User: The target is an antibiotic biosynthesis monooxygenase family protein from Sphaerisporangium, and the binder is a nanobody.
Target sequence, possibly one domain of the protein: MLAYINTFVIKGDDRVFEELMAAHEEYLRTQPGFGGFELNRSDTRPGEYVNIVQWSDEDSHARLRSTKTFQVQVTNMLGIADVSCSEVVVAGADADVQSSAQSV
Starting nanobody sequence: QVKLEESGGGLVQAGGSLRLSCAASGSTSRLGLMGWFRQAPGKEREFVADIYLNGDLIYYADSVKGRFTIYRDNYKNTVYLQMNSLKPEDTAVYYCNALIIGTEEEYWGQGTQVTVSS

The two are predicted to dock like this:
């Protein structure tokens, strides 16, 4: 299980951003390999959000990225927000299962 | 309303390098995403790399990571694909693709042939 962590800094309207993210979540939940979605607003840094989305593996996320709907949604989000940080981490029990990465 | 012109394809020895260019013209103010796909004979068209023009978010296919670099000219509505360490398996017609912000409206170039000889 991989967690994709993105920090968004809003340069437009927070309400529009939250509506776009709600539609994005709805789409992501229909995609093979979806594992979970969180959107957290910073209490201390206005206009900053942390988005965490879980996927079963990199191939599932790669298939998502090639879809027209994903691309449309991301182009819209980048019109009103910047991504200030982007990370991918291994999450949960999947970190202890045989990895597809090269072993030593 | 958008026209894509590819250039930079050709014949190169394995291990060599090429740089592809895709210049967008016409109603380009609303372009949100530009990228590259390729198609080898008898194979399906496959994604290579793309760049989101508003935030420079970049994605690569696993098969080209570390060898290919996509980047843009901030002035010219031109996207480049630097292809290093080329392999015979990279032989294909390379197509430029562009997407209008917030829509499914997309444009394709005519394709440029890349041939990598062993």
């Amino acid at each position: 299980m991989l967690a994709y962590i993105n920090t968004f800094v809003i340069k437009g309207d927070d309400r529009v951003f939250e509506e776009l993210m709600a539609a994005h979540e709805e789409y992501l939940r229909t995609q093979p390999g979806f594992g979970g979605f969180e959107l957290n607003r910073s209490d201390t840094r206005p206009g900053e959000y942390v988005n965490i989305v879980q996927w079963s593996d990199e191939d599932s996320h790669a298939r998502l990225r090639s879809t027209k709907t994903f691309q449309v949604q991301v182009t819209n989000m980048l019109g009103i927000a910047d991504v200030s940080c982007s990370e991918v981490v291994v999450a949960g029990a999947d970190a202890d299962v045989q990895s597809s990465a090269q072993s030593v | 309303q958008v026209k894509l012109e590819e250039s930079g394809g050709g014949l190169v020895q394995a291990g060599g390098s090429l740089r592809l260019s895709c210049a967008a013209s016409g109603s380009t103010s609303r372009l949100g995403l530009m990228g590259w796909f390729r198609q080898a004979p008898g194979k399906e068209r496959e994604f290579v790399a793309d760049i989101y023009l508003n935030g420079d978010l970049i994605y690569y296919a696993d098969s080209v990571k570390g060898r290919f670099t996509i980047y843009r000219d901030n002035y010219k509505n031109t996207v480049y694909l630097q292809m290093n360490s080329l392999k015979p398996e990279d032989t294909a017609v390379y197509y430029c693709n562009a997407l209008i912000i917030g829509t499914e409206e997309e444009y394709w170039g005519q394709g440029t042939q890349v041939t990598v000889s062993s």
Everything here, structures and outcomes alike, is computed by models, not measured in a laboratory. Residues are numbered sequentially along each chain shown. Step 1 makes three replacements, N54->Q/Y59->F/I101->L. What do the old residues touch, and what happens?

Model: In the binder's CDR2, N54 packs against the target's L78 and Y59 against its R65. In CDR3, I101 rests on the target's T75. The trio brings a large predicted loss, so the start remains the best design so far. Yet all three old contacts survive, and F59 even adds the target's Q102 and S103. The contacts don't explain the drop.

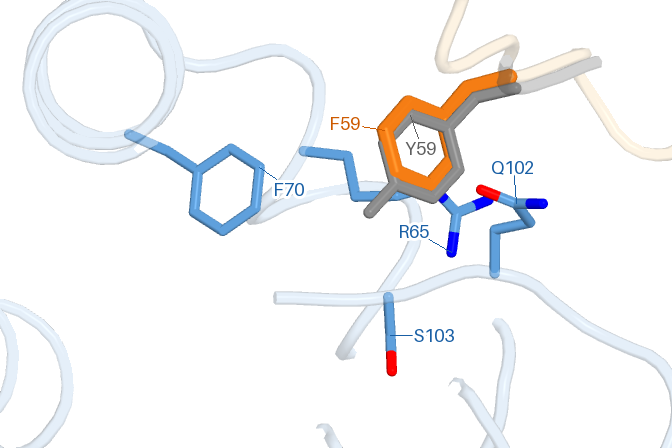
Y59->F on the binder near the target's R65, F70, Q102 and S103, with the old side chain in gray, the new one in orange and the target in blue. Here and below, any dashes link polar atoms that lie close in one sampled model; the text counts only contacts that most of the models share.

User: Step 2 goes back to the starting design and tries Y52->F/Y59->E. What is Y52 doing there?

Model: Y52, also in CDR2, lies across the target's Q71, V74, T75 and L78, while Y59 covers R65. The pair is predicted to be very harmful, and the start stays in place. The model no longer places the binder with confidence, so there are no new contacts to read. E59 could in principle attract R65, but it gives up an aromatic ring, which may cost more.

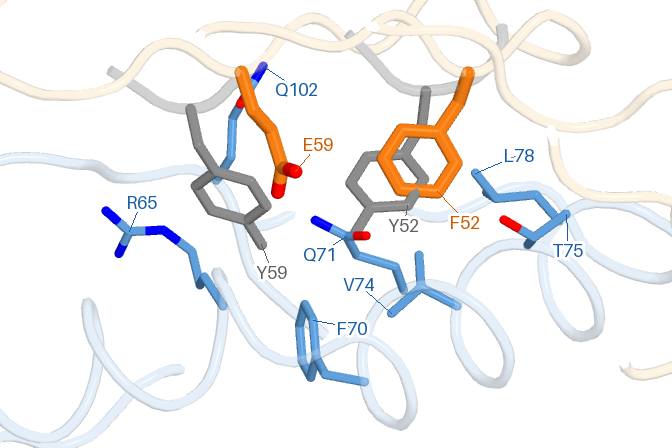
Y52->F and Y59->E, with the target's R65, F70, Q71, V74, T75, L78 and Q102.

User: Step 3 is L33->N/D56->G/E104->T. L33 in CDR1 packs on the target's Q71, E104 in CDR3 lies along its K68, and D56 in CDR2 has no steady contact. How does this one fare?

Model: It is a plain predicted gain, and all three replacements are carried forward. The binder shifts on the target: N33 now meets T75, and T104 only grazes V72. Elsewhere, F47 reaches the target's S66, L57 its V104, and N97 hydrogen-bonds to K68, while G102 loses its backbone hydrogen bond to T75. A polar N33 probably suits polar T75, but the step doesn't separate the three.

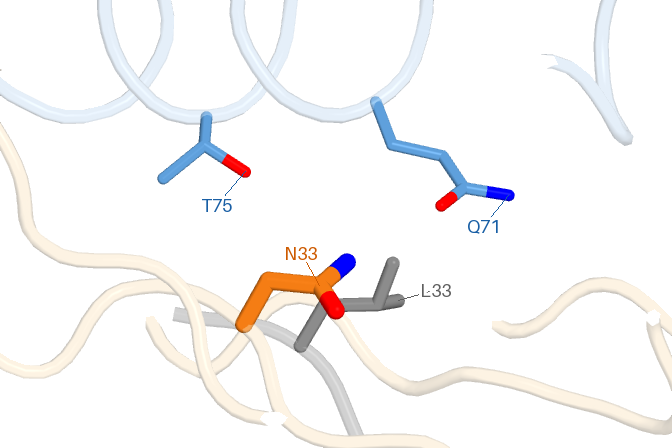
L33->N, with the target's Q71 and T75.

User: Step 4 builds on that design with N54->A/Y59->K/E106->M. What do those residues do after the shift?

Model: N54 packs on the target's L78, and its side chain hydrogen-bonds to that residue's backbone. Y59 covers R65, F70 and V104, and E106 in CDR3 forms a salt bridge with K68. Replacing all three gives a large predicted loss, so the step 3 design stands. The variant gets no reliable placement. Charge offers a likely reason: K59 brings a positive charge towards R65, and M106 removes the negative one facing K68.

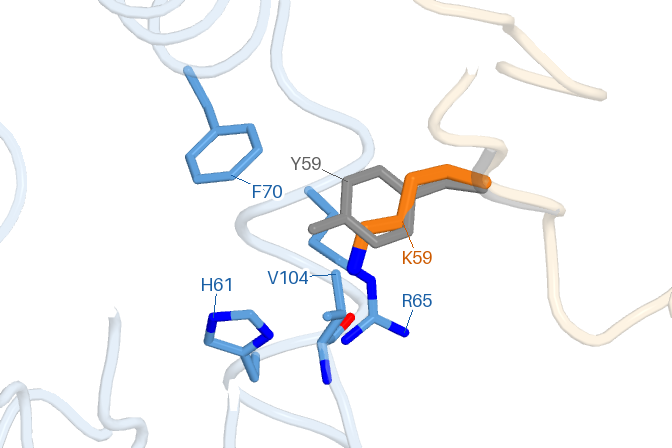
Y59->K laid onto the earlier design's pose, with the target's H61, R65, F70 and V104.

User: Step 5 tries Y52->H/I101->R. Y52 still spans Q71, V74, T75 and L78 on the target, and I101 now packs on its G79. What is the result?

Model: The pair is predicted to be strongly harmful, and the best design so far is unchanged. No dependable binding pose emerges. R101 puts a long, charged side chain where a greasy one sat, and H52 is smaller and more polar than tyrosine. Either could be to blame.

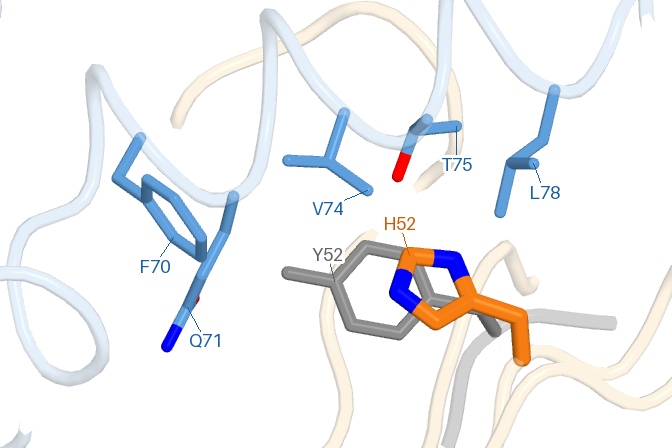
Y52->H, with the target's F70, Q71, V74, T75 and L78.

User: Step 6 makes two quieter replacements, L57->I/I101->V. L57, in CDR2, packs on the target's V104, and I101 on its G79. Does such a small change register?

Model: It does: a plain predicted gain, and both replacements are kept. V101 still packs on G79, I57 lightly touches L78 and V83, and L99 picks up T75. The side-chain hydrogen bond from N54 to the backbone of L78 disappears, so the gain isn't a simple matter of more contacts. Perhaps the slimmer valine fits better beside G79, but I57 may deserve the credit instead.

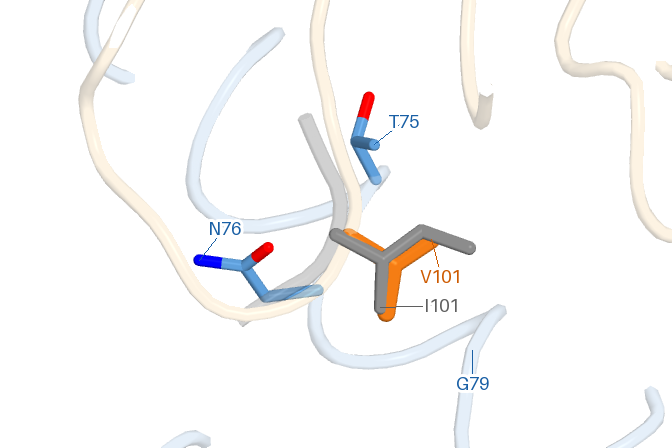
I101->V, with the target's T75, N76 and G79.

User: Step 7 is N33->L/I57->L/V101->I, which restores the starting residues at three positions. N33 packs on T75, I57 brushes L78 and V83, and V101 sits on G79. What follows?

Model: A large predicted loss, so the step 6 design remains the best. L33 returns to Q71, L57 packs on V83 and V104, and I101 moves to T75. Meanwhile F37 lets go of K68, Y52 of Q71 and L99 of T75, and the binder's D62 comes near the target's like-charged E58. The lost contacts fit the outcome, though they can't be pinned on one replacement.

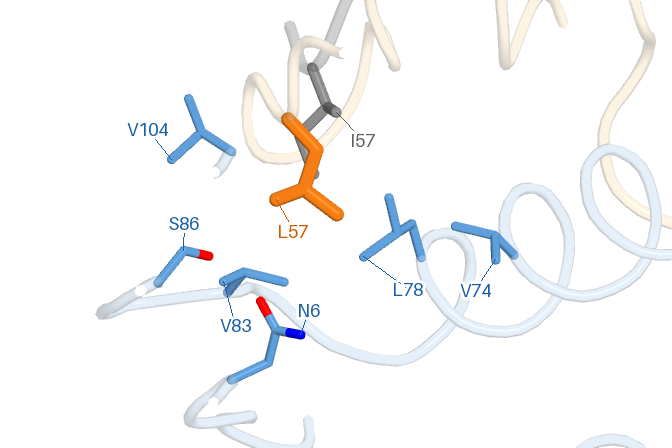
I57->L, with the target's N6, V74, L78, V83, S86 and V104.

User: Step 8 returns to the CDR2 tyrosines with Y52->I/Y59->F. Y52 has its four target neighbours, Q71, V74, T75 and L78, and Y59 has R65 and F70. Can they be simplified?

Model: Not in this combination: it is predicted to be very harmful and is dropped. The model finds no convincing arrangement of the two proteins. I52 is greasy but has no aromatic ring, and F59 keeps the ring but loses the hydroxyl. Losing those features together may be what hurts.

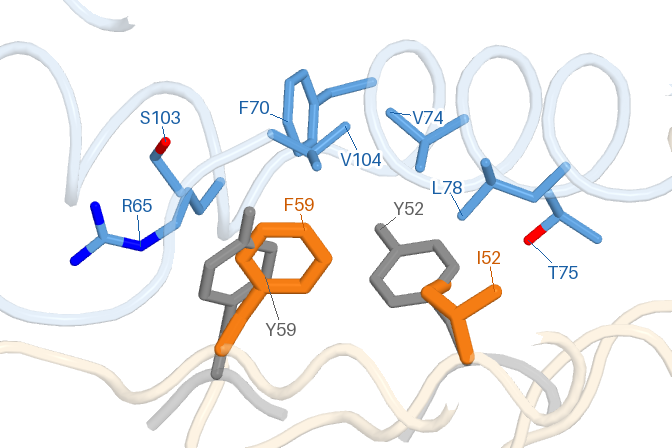
Y52->I and Y59->F, with the target's R65, F70, V74, T75, L78, S103 and V104.

User: Step 9 tries N33->S/Y52->N. N33 packs on the target's T75, and Y52 is as before. What then?

Model: The predicted loss is large, and the best design so far holds. The complex is not modelled with any certainty. S33 stays polar but is shorter, while N52 swaps a broad aromatic face for a small polar group. The second change looks the more costly, though that is an inference.

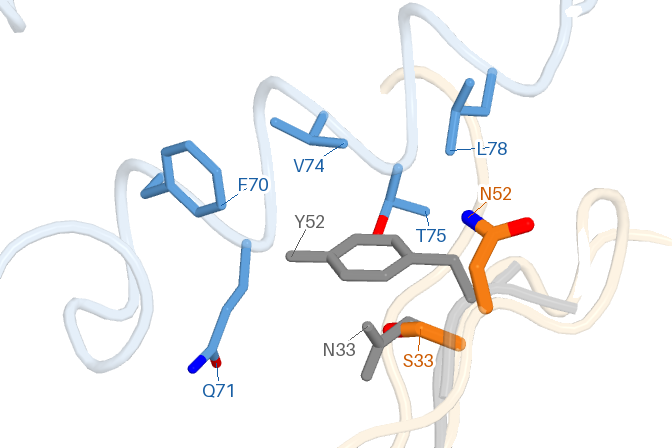
N33->S and Y52->N laid onto the earlier design's pose, with the target's F70, Q71, V74, T75 and L78.

User: Step 10 is Y59->A/G102->L. Y59 covers R65 and F70, and G102 in CDR3 makes a backbone hydrogen bond to the target's N76. How do the smaller and the larger side chain do?

Model: Together they are predicted to be very harmful, so neither is kept. The binder loses its defined position on the target. A59 leaves almost nothing to cover R65 and F70, and L102 adds bulk where glycine had none.

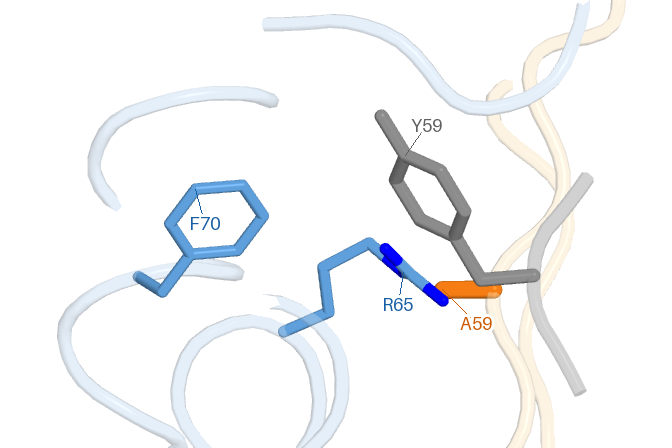
Y59->A, with the target's R65 and F70.

User: Step 11 makes N33->L/T103->S/E106->D. N33 packs on T75, T103 makes a backbone hydrogen bond to N76, and E106 has its salt bridge to K68. What does the model say?

Model: It gives a plain predicted loss, and the best design so far stays. This time the pose is readable. L33 turns back to Q71, S103 barely reaches V72 and N76 without the hydrogen bond, and F37 loses K68. D106 keeps the salt bridge but no longer packs along K68, as expected of a shorter acid.

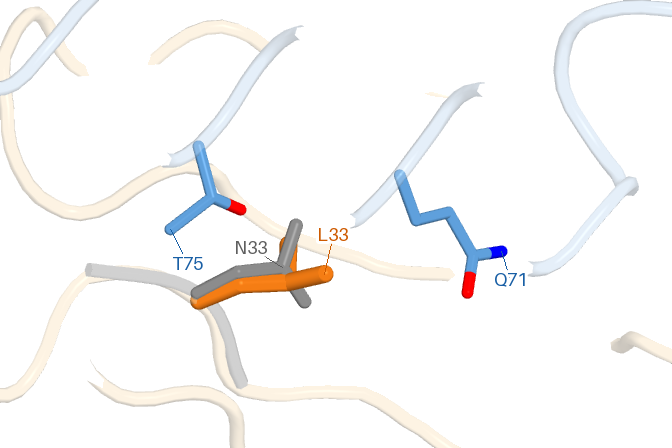
N33->L, with the target's Q71 and T75.

User: Step 12 is G32->Y/Y52->G. G32 in CDR1 only skims the target's T75, while Y52 is the broad contact in CDR2. Can a tyrosine in one loop stand in for one in the other?

Model: The prediction says no: the loss is large, and the design is set aside. No trustworthy pose is left to inspect. G52 has no side chain to lie against Q71, V74, T75 and L78, and Y32 apparently doesn't make up for it.

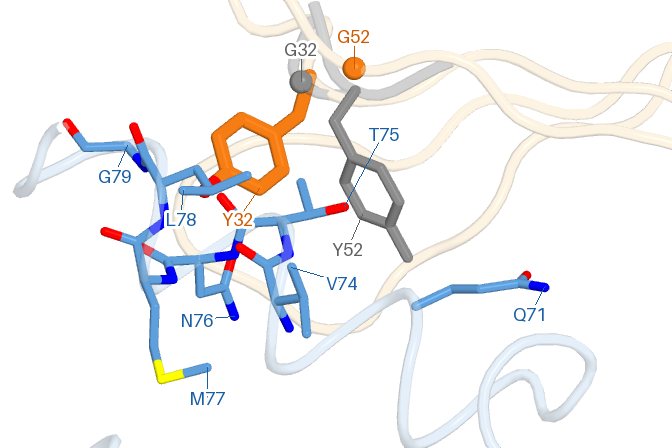
G32->Y and Y52->G laid onto the earlier design's pose, with the target's Q71, V74, T75, N76, M77, L78 and G79.

User: Step 13 combines D50->T/N54->V/T103->L. D50, in CDR2, lightly touches Q71, N54 packs on L78, and T103 holds N76 through its backbone. What comes of it?

Model: A large predicted loss, with the best design so far unchanged. The model can't settle the binder on the target, so the contacts don't say which replacement matters. V54 is greasy, like L78, yet the set still fails; a hydrophobic match there is evidently not enough to rescue it.

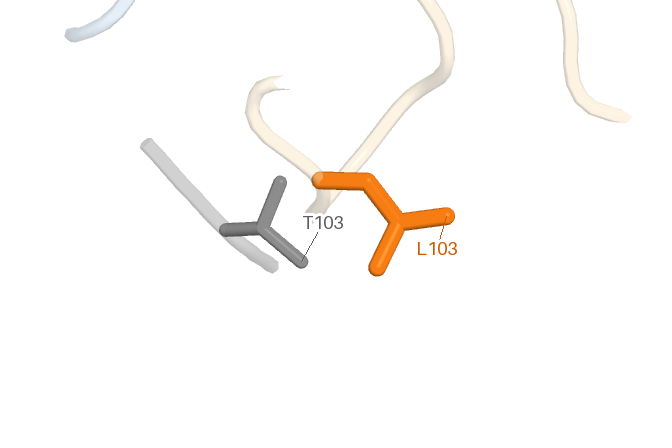
T103->L, with no target residue close enough to be drawn.

User: Step 14 is N54->R/Y59->W. N54 packs on L78, and Y59 on R65 and F70. Does a larger aromatic help?

Model: Not alongside R54: the pair is predicted to be highly harmful and goes no further. The placement is again too uncertain to read. W59 keeps an aromatic surface but is bulkier, and R54 sets a positive charge beside greasy L78. Size, charge or both may be at fault.

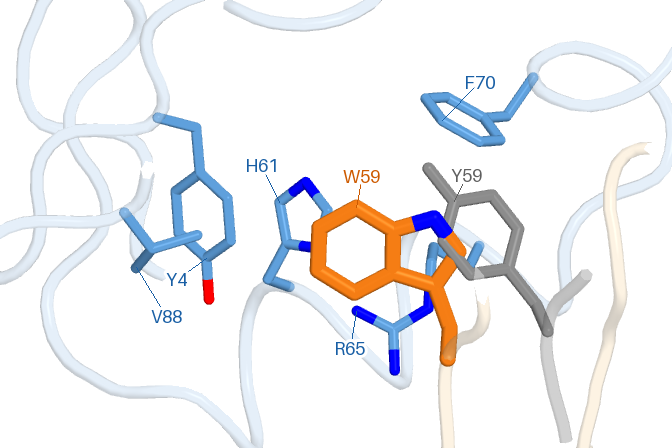
Y59->W, with the target's Y4, H61, R65, F70 and V88.

User: Step 15 puts two acids into CDR2, D50->E/I57->E. D50 lightly touches Q71, and I57 brushes L78 and V83. How does that go?

Model: It brings a large predicted loss, and I57 and D50 stay. The two chains no longer have a confident arrangement. E50 keeps the charge and only lengthens the side chain, whereas E57 places a new negative charge near greasy L78 and V83, so E57 is the likelier problem.

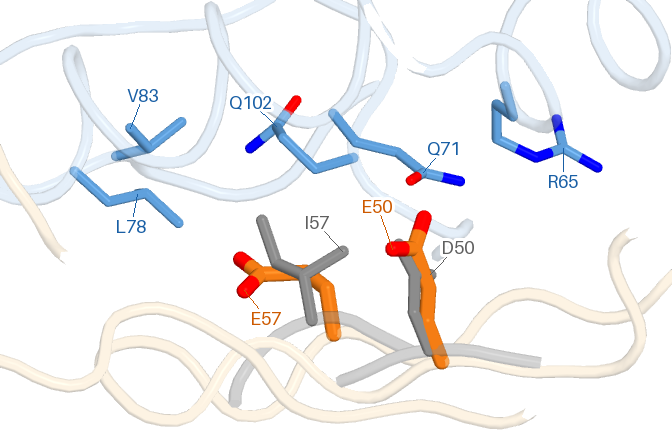
D50->E and I57->E, with the target's R65, Q71, L78, V83 and Q102.

User: Step 16 is Y59->F/L99->W/G102->I. Y59 covers R65 and F70, L99 in CDR3 packs on Q71, V72 and T75, and G102 bonds to N76 through its backbone. What is predicted?

Model: Strong harm, so the best design so far is kept. Nothing firm remains of the modelled interface. W99 and I102 both add bulk to CDR3 where it lies close to the target, which may crowd the fit.

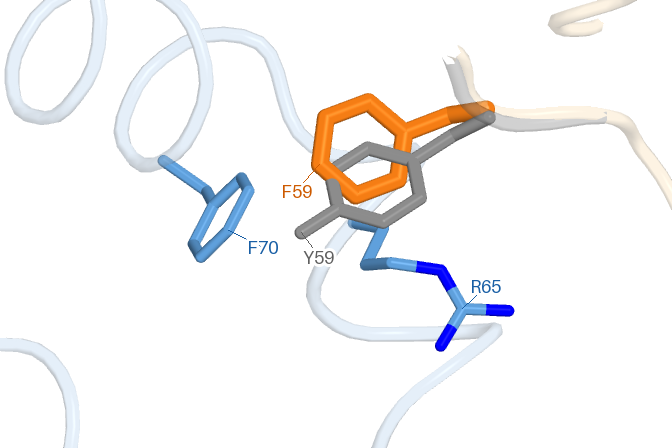
Y59->F laid onto the earlier design's pose, with the target's R65 and F70.

User: Step 17 tries D50->P/V101->I/G102->P. D50 skims Q71, V101 packs on G79, and G102 makes its backbone bond to N76. What do two prolines do here?

Model: With I101, they give a large predicted loss and are not adopted. The model has no clear pose to offer. Proline stiffens the backbone, and G102 makes its contact through the backbone, so P102 is a reasonable suspect, though not an isolated one.

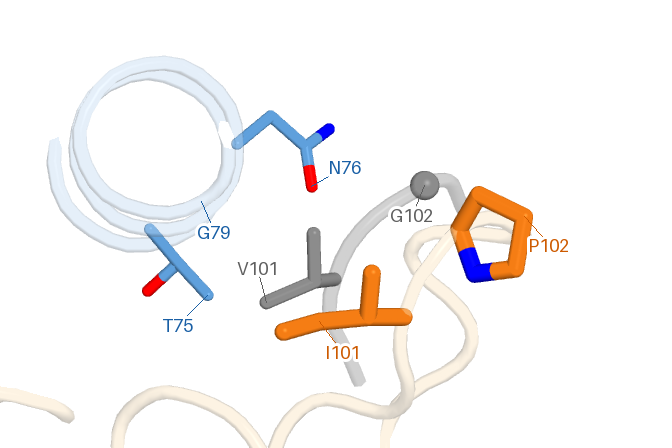
V101->I and G102->P laid onto the earlier design's pose, with the target's T75, N76 and G79.

User: Step 18 is Y59->F/L99->H/E106->Q. Y59 covers R65 and F70, L99 packs on Q71, V72 and T75, and E106 pairs with K68. Where does that leave the design?

Model: Where it was: the replacements are predicted to be very harmful together. The binder's position becomes unreliable. Q106 is close to glutamate in size but lacks the charge that pairs with K68, and H99 is more polar than leucine. Both fit the loss.

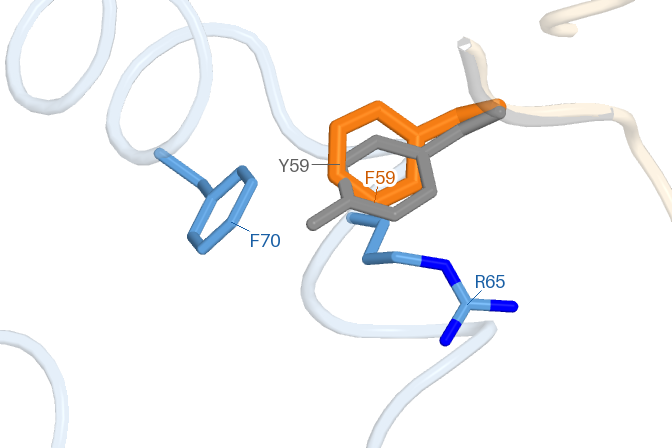
Y59->F laid onto the earlier design's pose, with the target's R65 and F70.

User: Which design is the overall best, then?

Model: The one from step 6, carrying L33->N/D56->G/E104->T and L57->I/I101->V. It is a large predicted gain over the start.
Final sequence: QVKLEESGGGLVQAGGSLRLSCAASGSTSRLGNMGWFRQAPGKEREFVADIYLNGGIIYYADSVKGRFTIYRDNYKNTVYLQMNSLKPEDTAVYYCNALIVGTTEEYWGQGTQVTVSS

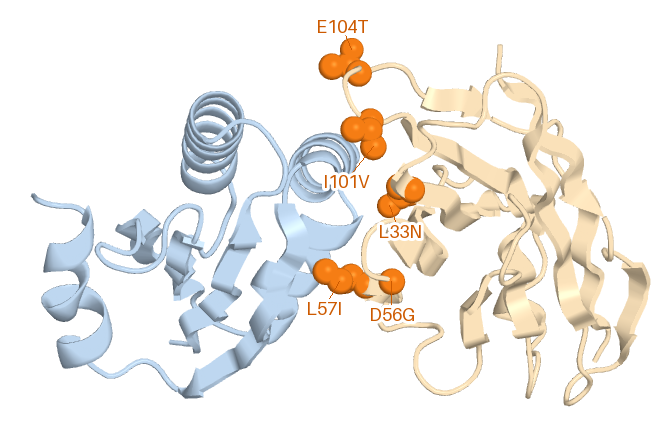
The whole final complex, with the target in pale blue, the binder in pale orange and the side chains that differ from the start as orange spheres.

User: What does this target want from a binder?

Model: The predictions favor a nanobody that lays aromatic and greasy side chains over the target's helical surface from R65 to G79, with a negative charge for K68. Every step mixes replacements, so each lesson is a tendency, not a proof.

In CDR2, keep tyrosine at 52, across Q71, V74, T75 and L78, and at 59, over R65 and F70. Every set that alters either one loses heavily, even with phenylalanine. Keep N54 against L78 too; glutamine, alanine, valine and arginine all appear in losing sets. I57 is in the best design, and an acid there looks unwise. D50 touches little, yet no set that changes it does well.

In CDR1, a polar N33 beside T75 is favored; both returns to leucine come with losses, and so does serine. In CDR3, L99 supplies a greasy contact, and a small greasy V101 suits G79. G102 and T103 hold N76 through their backbones, so avoid bulk or proline at 102 and leave 103 alone. E106 should keep both its charge and its length for K68.

Above all, avoid positive charge near R65, charged side chains against L78 and G79, and the loss of the acid facing K68.